# Shaping an antibody Fv against a DUF5655 domain

The starting design is an antibody Fv that sits across a largely β-stranded surface of its target, a DUF5655 domain-containing protein from Bacteroidota. All structures and outcomes here are model predictions, plausible but untested by experiment.

Target: MEQHFERKPVGKKLYEKLKAQMEHDLGQLRVESLECCIHFVSTFTFAAVKILKDKVRVDFSLARQLAHPRVSRAVKMSSHRYLYFVEITKEEDIDQELMEWIREARDKKKKHVISNE

Starting design: VH: EVQLVESGGGLVQPGGSLRLSCAASGFTYDDDVTHWVRQAPGKGLEWVAYIVLSNRSTDYADSVKGRFTISADTSKNTAYLQMNSLRAEDTAVYYCARSGYLENDPNDNWIAYWGQGTLVTVSS VL: DIQMTQSPSSLSASVGDRVTITCRASQDIDNELAWYQQKPGKAPKLLIYSASKLLSGVPSRFSGSGSGTDFTLTISSLQPEDFATYYCQQRESVPLTFGQGTKVEIK

Structure prediction before any mutation:
Amino acid sequence: MEQHFERKPVGKKLYEKLKAQMEHDLGQLRVESLECCIHFVSTFTFAAVKILKDKVRVDFSLARQLAHPRVSRAVKMSSHRYLYFVEITKEEDIDQELMEWIREARDKKKKHVISNE
Amino acid sequence: EVQLVESGGGLVQPGGSLRLSCAASGFTYDDDVTHWVRQAPGKGLEWVAYIVLSNRSTDYADSVKGRFTISADTSKNTAYLQMNSLRAEDTAVYYCARSGYLENDPNDNWIAYWGQGTLVTVSS
Amino acid sequence: DIQMTQSPSSLSASVGDRVTITCRASQDIDNELAWYQQKPGKAPKLLIYSASKLLSGVPSRFSGSGSGTDFTLTISSLQPEDFATYYCQQRESVPLTFGQGTKVEIK
Repeated sequence: MEQHFERKPVGKKLYEKLKAQMEHDLGQLRVESLECCIHFVSTFTFAAVKILKDKVRVDFSLARQLAHPRVSRAVKMSSHRYLYFVEITKEEDIDQELMEWIREARDKKKKHVISNE
Repeated sequence: EVQLVESGGGLVQPGGSLRLSCAASGFTYDDDVTHWVRQAPGKGLEWVAYIVLSNRSTDYADSVKGRFTISADTSKNTAYLQMNSLRAEDTAVYYCARSGYLENDPNDNWIAYWGQGTLVTVSS
Repeated sequence: DIQMTQSPSSLSASVGDRVTITCRASQDIDNELAWYQQKPGKAPKLLIYSASKLLSGVPSRFSGSGSGTDFTLTISSLQPEDFATYYCQQRESVPLTFGQGTKVEIK
């Protein structure tokens, strides 16, 4: 975990605010530290974060197309799985729009997760 | 210029393990997708797994789930396929491949870059 | 899983012939289909993506058509270098799947 923050005080501050806002809006979070990045996990990883010197890059998958200027990059995995990247360079970037996208990613059904409905 | 070079193929007994490597060069983004695709002798192409390099998101074909693990080390520009509990039907040429943007459109992100392949033979 | 069925499994044709290869998906895949060419001992090469879009650098004698479940790869005038096996591949859903292949032999 601590290696993600090494010599990145601006990125660390943005991450802490993002995490706090996610906890506020989405409830208690499970967090997993990987070599590449930090995962936010429900029954599956619904968002991932990479901490950079002056920004935080968050990614999340949606089952729909999202054409939006905040999306810095997108990757189509299939017609039902699109990965979107959003950069956070200032605290104002952590807003309701971003939280609703992350909520949508968390709430989507994952095909290989078995549920009883 | 993107180049992909597989290594680590060879002869292994059933139930054994092998680790394949895919070294990439010309790699400018860590958000691209790396795939493994295999081809048994005289047979067609079979998708095996992918990894999204930026966040390590993965998925697998049912035939390899629980036995194979795809991973990456972005500091080395290398992806790996750890193959455990190998079976005779896993005998194939294994290709490393990448999705690339065609005309700078994320909807045109198709498997377009392929390595030369490395042969894995599972036999007694 | 989405099964991709190609036909024919093999064919022989003369230089200059029009060749068609079909690919049928087990369910609607819209236009989420690509065509690959593979020569013996070589990796596959992407020809057509999104059912009908020709990759830059691929000869214009190659074309793709179809949507939904039925797709066609056409070579308008077969050349000696087109001796290869051709595969369709769907991206509608994971797992990604390929057709069984169509071997094109030059008479």

Each chain is numbered sequentially. H: and L: mark the binder's heavy and light chains, and unprefixed residues belong to the target.

CDR-H1 meets Arg73, while CDR-H2 covers Met77 and Phe85 and hydrogen-bonds to His39 and Asp59. The light chain lies against Lys76 through His80. Each trial is compared with the reference, the best design up to that point.

## Trial 1

L:E92H/L:V94F is expected to raise affinity. L:His92 keeps the glutamate's backbone hydrogen bond with Ser79 and a hydrogen bond to His80, and now rests against Ser79. Where L:Val94 only grazed Ser78, the phenylalanine reaches Met77, Ser78 and Arg81, plausibly burying more surface. Both mutations enter the reference.

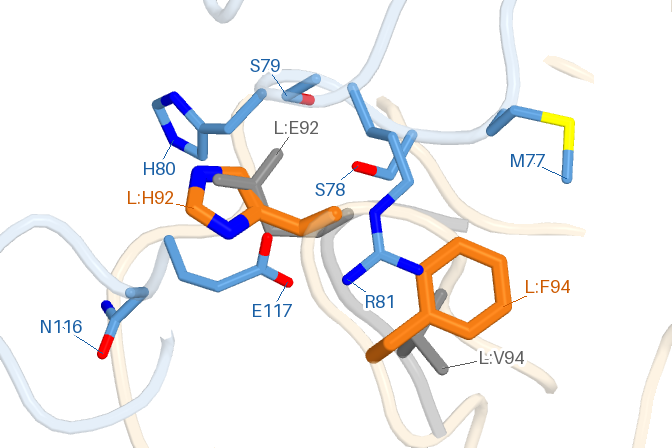
L:E92H/L:V94F beside Met77 through Arg81, with old side chains in gray, new ones in orange and target residues in blue. The close-ups each come from a single predicted structure, whose polar contacts are dashed; only those that persist from model to model count as bonds in the text.

## Trial 2

With H:Y29W/H:Y50L/H:D59Y/L:E32R, the binder may well bind far less avidly. The model cannot place this variant reliably. H:Tyr29 had no stable contact in the reference, but the other mutations remove H:Tyr50's hydrogen bond and H:Asp59's salt bridge to Arg81, and put a positive charge where L:Glu32 paired with Lys76. Any of these could contribute.

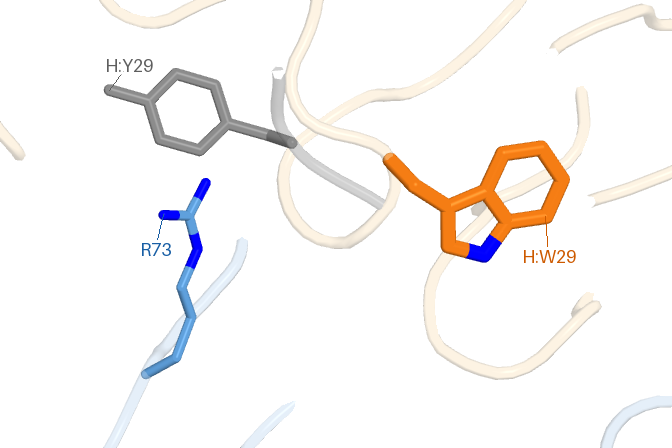
H:Y29W near Arg73, with the variant superimposed on the reference pose.

## Trial 3

In the presence of H:N107Q/L:E32N/L:F94M, predicted binding appears greatly diminished. Again no dependable pose emerges. H:Asn107 lay against Lys76 and L:Glu32 paired with its charge, so both partners change just as the ring over Met77 and Arg81 disappears. The cause cannot be separated out.

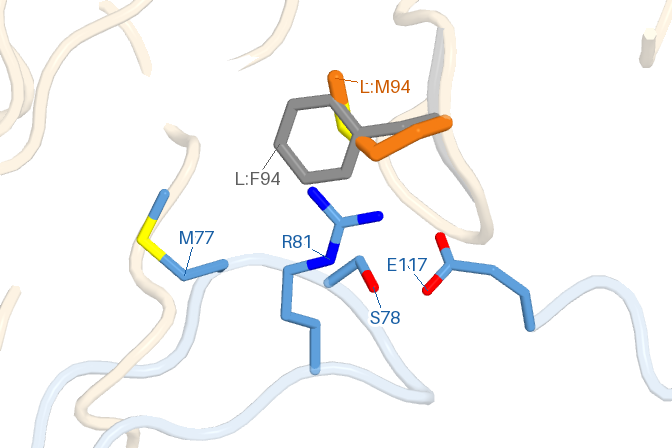
L:F94M near Met77, Ser78 and Arg81, overlaid on the reference pose.

## Trial 4

The modelled interface after H:D31Y/H:D59E/H:Y101F/H:N109L is plausibly much less stable. H:Glu59 still pairs with Arg81, and H:Phe101 still leans on Arg73. H:Leu109 improves on a glancing contact, meeting Val75 and bonding to the Lys76 backbone. H:Tyr31 adds Val75 but gives up the aspartate's salt bridge to Arg73, which may matter more than the extra packing.

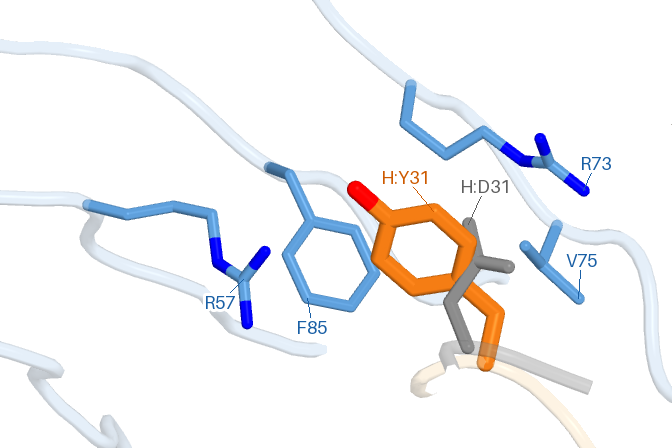
H:D31Y among Arg57, Arg73, Val75 and Phe85.

## Trial 5

My read on H:S54Y/H:N107L/H:N109D is a probable loss in predicted affinity. H:Tyr54 extends beyond the serine's partner, Phe85, to Lys50 and Arg57. H:Asp109 settles against Val75, while H:Leu107 loosens the contact with Lys76. Placing a charge against valine could be costly, but the contacts give no clear explanation.

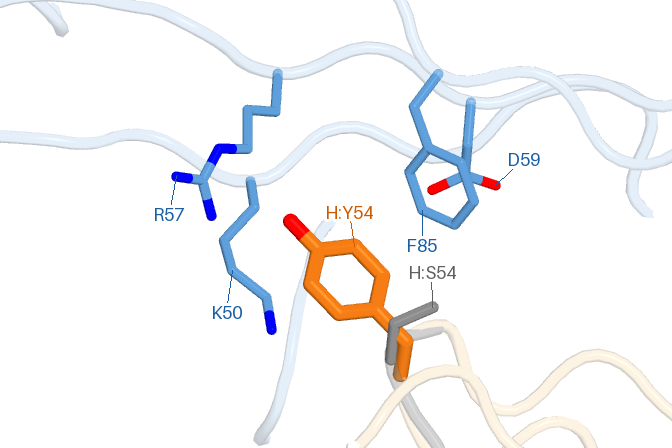
H:S54Y beside Lys50, Arg57, Asp59 and Phe85.

## Trial 6

For H:S54A/H:E103A/H:N104K/H:A112K, the prediction is a probable improvement. H:Ala54 lies against Phe85 as the serine did, and a methyl group may suit that ring better. The three CDR-H3 positions make no lasting target contact before or after, so any contribution is presumably indirect, through loop shape or charge. All four mutations are carried forward.

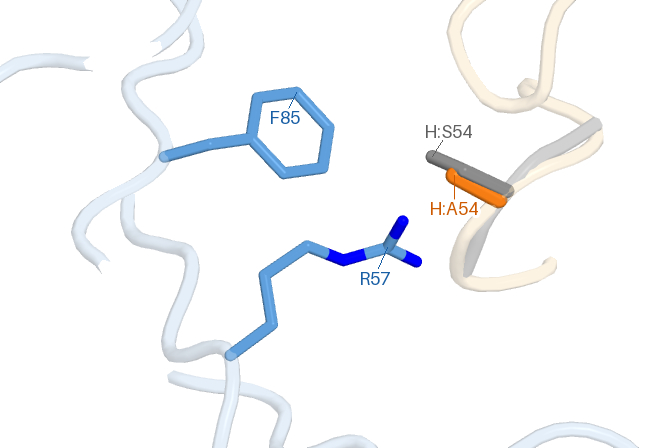
H:S54A next to Arg57 and Phe85.

## Trial 7

L:E32Y/L:S93D/L:L96Y is expected to strengthen binding. L:Tyr32 trades the salt bridge with Lys76 for packing, as suits a ring beside lysine's long hydrocarbon stem. L:Asp93 hydrogen-bonds to Ser79, where the serine only brushed neighboring residues. L:Tyr96, replacing a leucine with no stable contact, covers Met77 and bonds to its backbone.

The pose also shifts. H:Leu102 gains Arg73 and Phe85, H:Ala103 forms a backbone hydrogen bond with Ala74, and L:Arg91 escapes a like-charge approach to Lys76. These gains apparently outweigh losing H:Val33's contact with Met77 and H:Asp59's salt bridge with Arg81. This design becomes the reference.

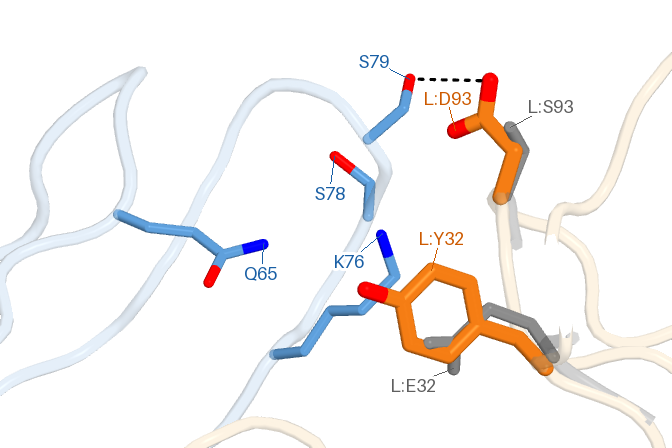
L:E32Y/L:S93D near Lys76, Ser78 and Ser79, with the previous binder superimposed on the new pose.

## Trial 8

With H:A54V/H:N55R/H:K104W/H:D105Y, the binder is predicted to bind far less avidly, and its placement becomes uncertain. H:Ala54 met Phe85, H:Asn55 bonded to His39 and Asp59, H:Lys104 touched Ser72, and H:Asp105 skimmed Ala74. Every replacement is larger, so crowding is a reasonable suspicion.

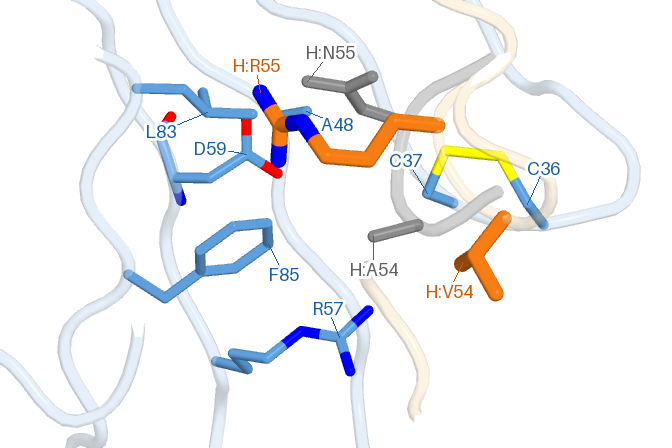
H:A54V/H:N55R near Arg57, Asp59, Leu83 and Phe85, overlaid on the reference pose.

## Trial 9

In the presence of H:A103E/L:H92E/L:D93S, which restores three starting residues, modelled binding appears sharply diminished. H:Glu103 loses the backbone bond with Ala74, as does H:Asn109 nearby. L:Glu92 still bonds to Ser79 but not to Lys76, and L:Ser93 drops its Ser79 hydrogen bond. The shifted pose seems to rely on this network.

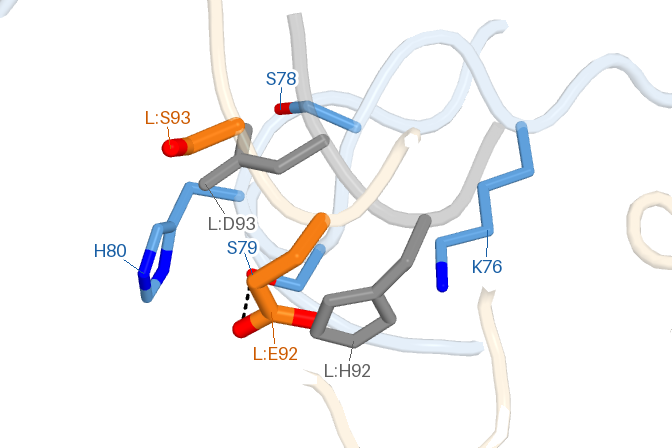
L:H92E/L:D93S beside Lys76, Ser78, Ser79 and His80.

## Trial 10

The predicted interface after H:D31V/H:L53R/H:N55Q/H:R56S is markedly less stable. H:Gln55 preserves the asparagine's hydrogen bonds and adds Leu83, while position H:53 stays marginal to Cys36. However, H:Val31 cannot pair with Arg73, and H:Ser56 gives up the Glu35 salt bridge and most of the contact with Leu34 and Cys36. Losing both ion pairs is a plausible cause.

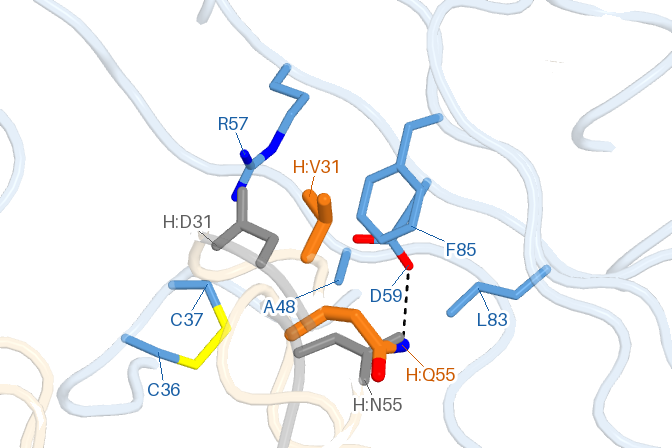
H:D31V/H:N55Q with Cys36, Arg57, Asp59, Leu83 and Phe85.

## Trial 11

My read on H:D31E/H:L102Y/H:N107Q is a large loss in predicted affinity. H:Glu31 keeps the charge but not the Arg73 salt bridge, suggesting that side-chain length matters. H:Tyr102 leaves the leucine's site on Arg73, Val75 and Phe85 for Ala74 and Lys76. H:Gln107 loses already faint contacts, and H:Pro106 is displaced from Val75, Lys76 and Tyr82.

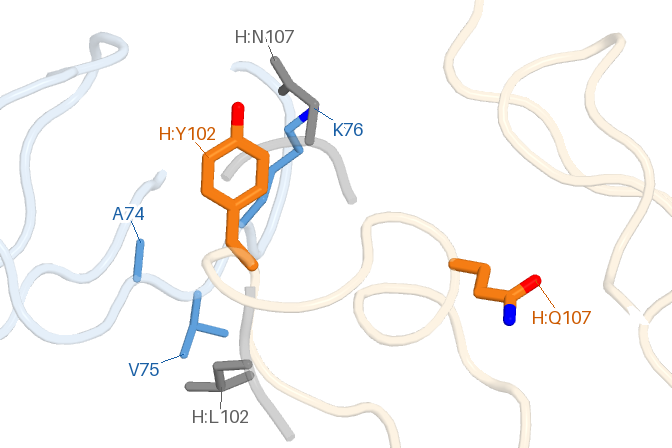
H:L102Y/H:N107Q near Ala74, Val75 and Lys76, with the reference binder superimposed on the new pose.

## Trial 12

For H:Y50I/H:A103D/L:R91N, the model indicates a probable severe impairment. H:Asp103 retains the backbone bond with Ala74. H:Ile50 still meets Met77 but has no hydroxyl for Arg81, and the shorter L:Asn91 loses arginine's bond to the Lys76 backbone. H:Asn109 and L:Tyr96 bond to that backbone instead, apparently without compensating, and H:Leu102 leaves Phe85.

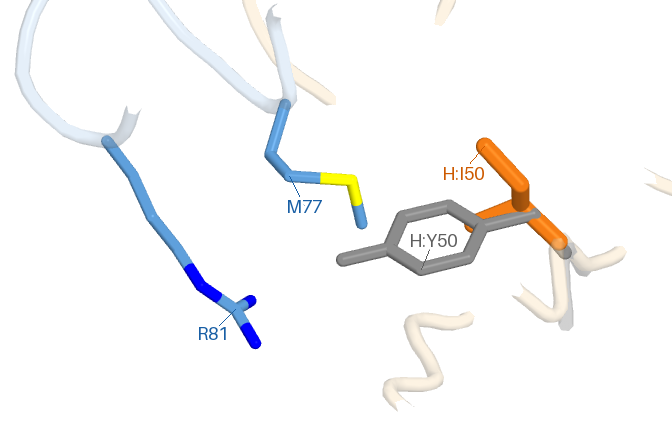
H:Y50I beside Met77 and Arg81.

## Trial 13

H:P106V/L:Y32F/L:D93Y/L:F94L is expected to lower affinity. L:Phe32 keeps the Lys76 contact, L:Leu94 sits more closely on Met77 and Ser78, and H:Asp59 regains Arg81. However, L:Tyr93 exchanges the Ser79 hydrogen bond for packing, and H:Val106 loses proline's contacts with Lys76 and Tyr82, including a backbone bond. Proline's rigidity may help hold the loop against the strand.

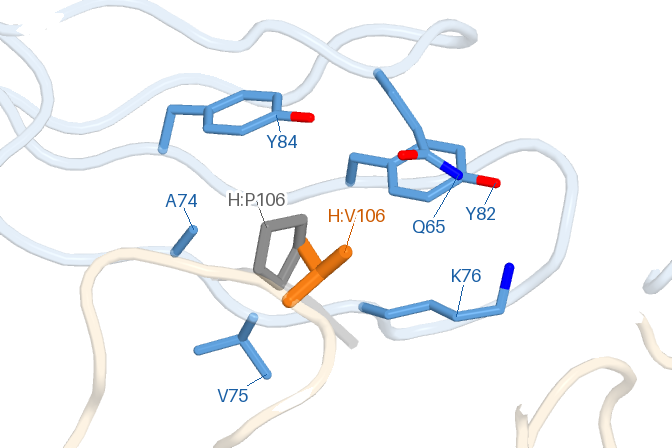
H:P106V beside Ala74, Val75, Lys76 and Tyr82.

## Trial 14

With H:A103E/H:D105N/L:H92D/L:D93S, the modelled binder may well bind much less avidly. Positions H:103, H:105 and H:109 all lose touch with Ala74. L:Asp92 bonds to Ser79 but not Lys76, and L:Ser93 again releases Ser79. The resemblance to trial 9 implicates the shared changes without singling one out.

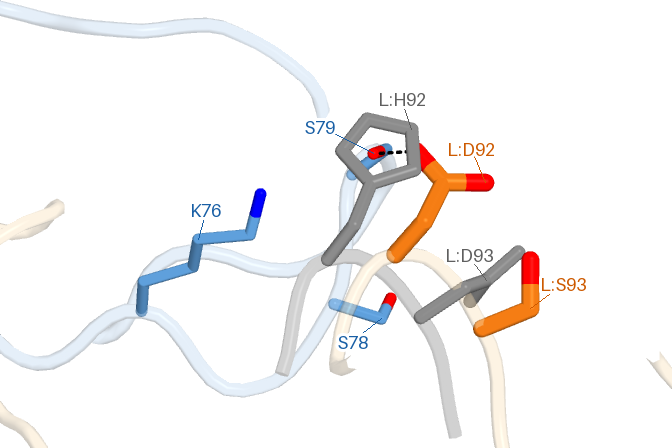
L:H92D/L:D93S near Lys76, Ser78 and Ser79.

## The resulting design

The best design is that of trial 7, which combines the mutations of trials 1, 6 and 7. It has a confidently modelled interface and is predicted to bind far better than the start.

Final design: VH: EVQLVESGGGLVQPGGSLRLSCAASGFTYDDDVTHWVRQAPGKGLEWVAYIVLANRSTDYADSVKGRFTISADTSKNTAYLQMNSLRAEDTAVYYCARSGYLAKDPNDNWIKYWGQGTLVTVSS VL: DIQMTQSPSSLSASVGDRVTITCRASQDIDNYLAWYQQKPGKAPKLLIYSASKLLSGVPSRFSGSGSGTDFTLTISSLQPEDFATYYCQQRHDFPYTFGQGTKVEIK

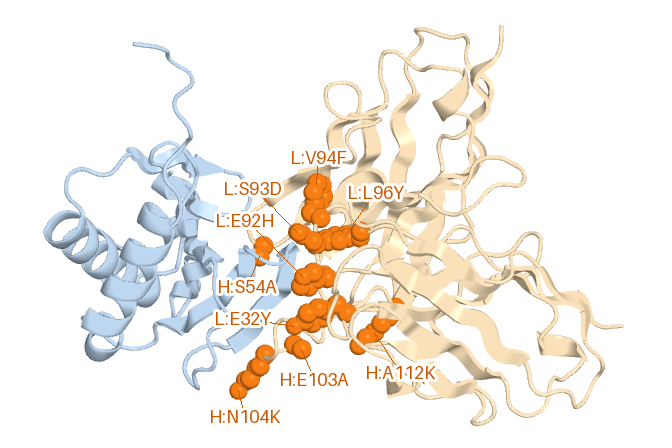
The final complex, with the target in pale blue, the binder in pale orange and the altered side chains as orange spheres.

## What the target wants

The predictions favor a binder that follows the Arg73 to Ser79 stretch and satisfies its backbone. H:Ala103 and H:Asn109 bond to Ala74, while H:Pro106, L:Arg91 and L:His92 bond to Lys76. Tyrosines suit L:32, against Lys76, and L:96 and H:50, against Met77, with H:Tyr50 also bonding to Arg81. Ser79 is served by L:His92 and a short acceptor, L:Asp93.

Around Phe85, the model prefers compact hydrophobic residues, H:Ala54 and H:Leu102. It also favors the ion pairs of H:Asp31 with Arg73 and H:Arg56 with Glu35, and an amide at H:55 facing Asp59.

The changes to avoid are replacing H:Asp31, enlarging H:54 or H:102, removing H:Pro106, and placing acids at H:103 or L:92 in the final pose. Because mutations were always tested in groups, these preferences remain inferences about individual positions.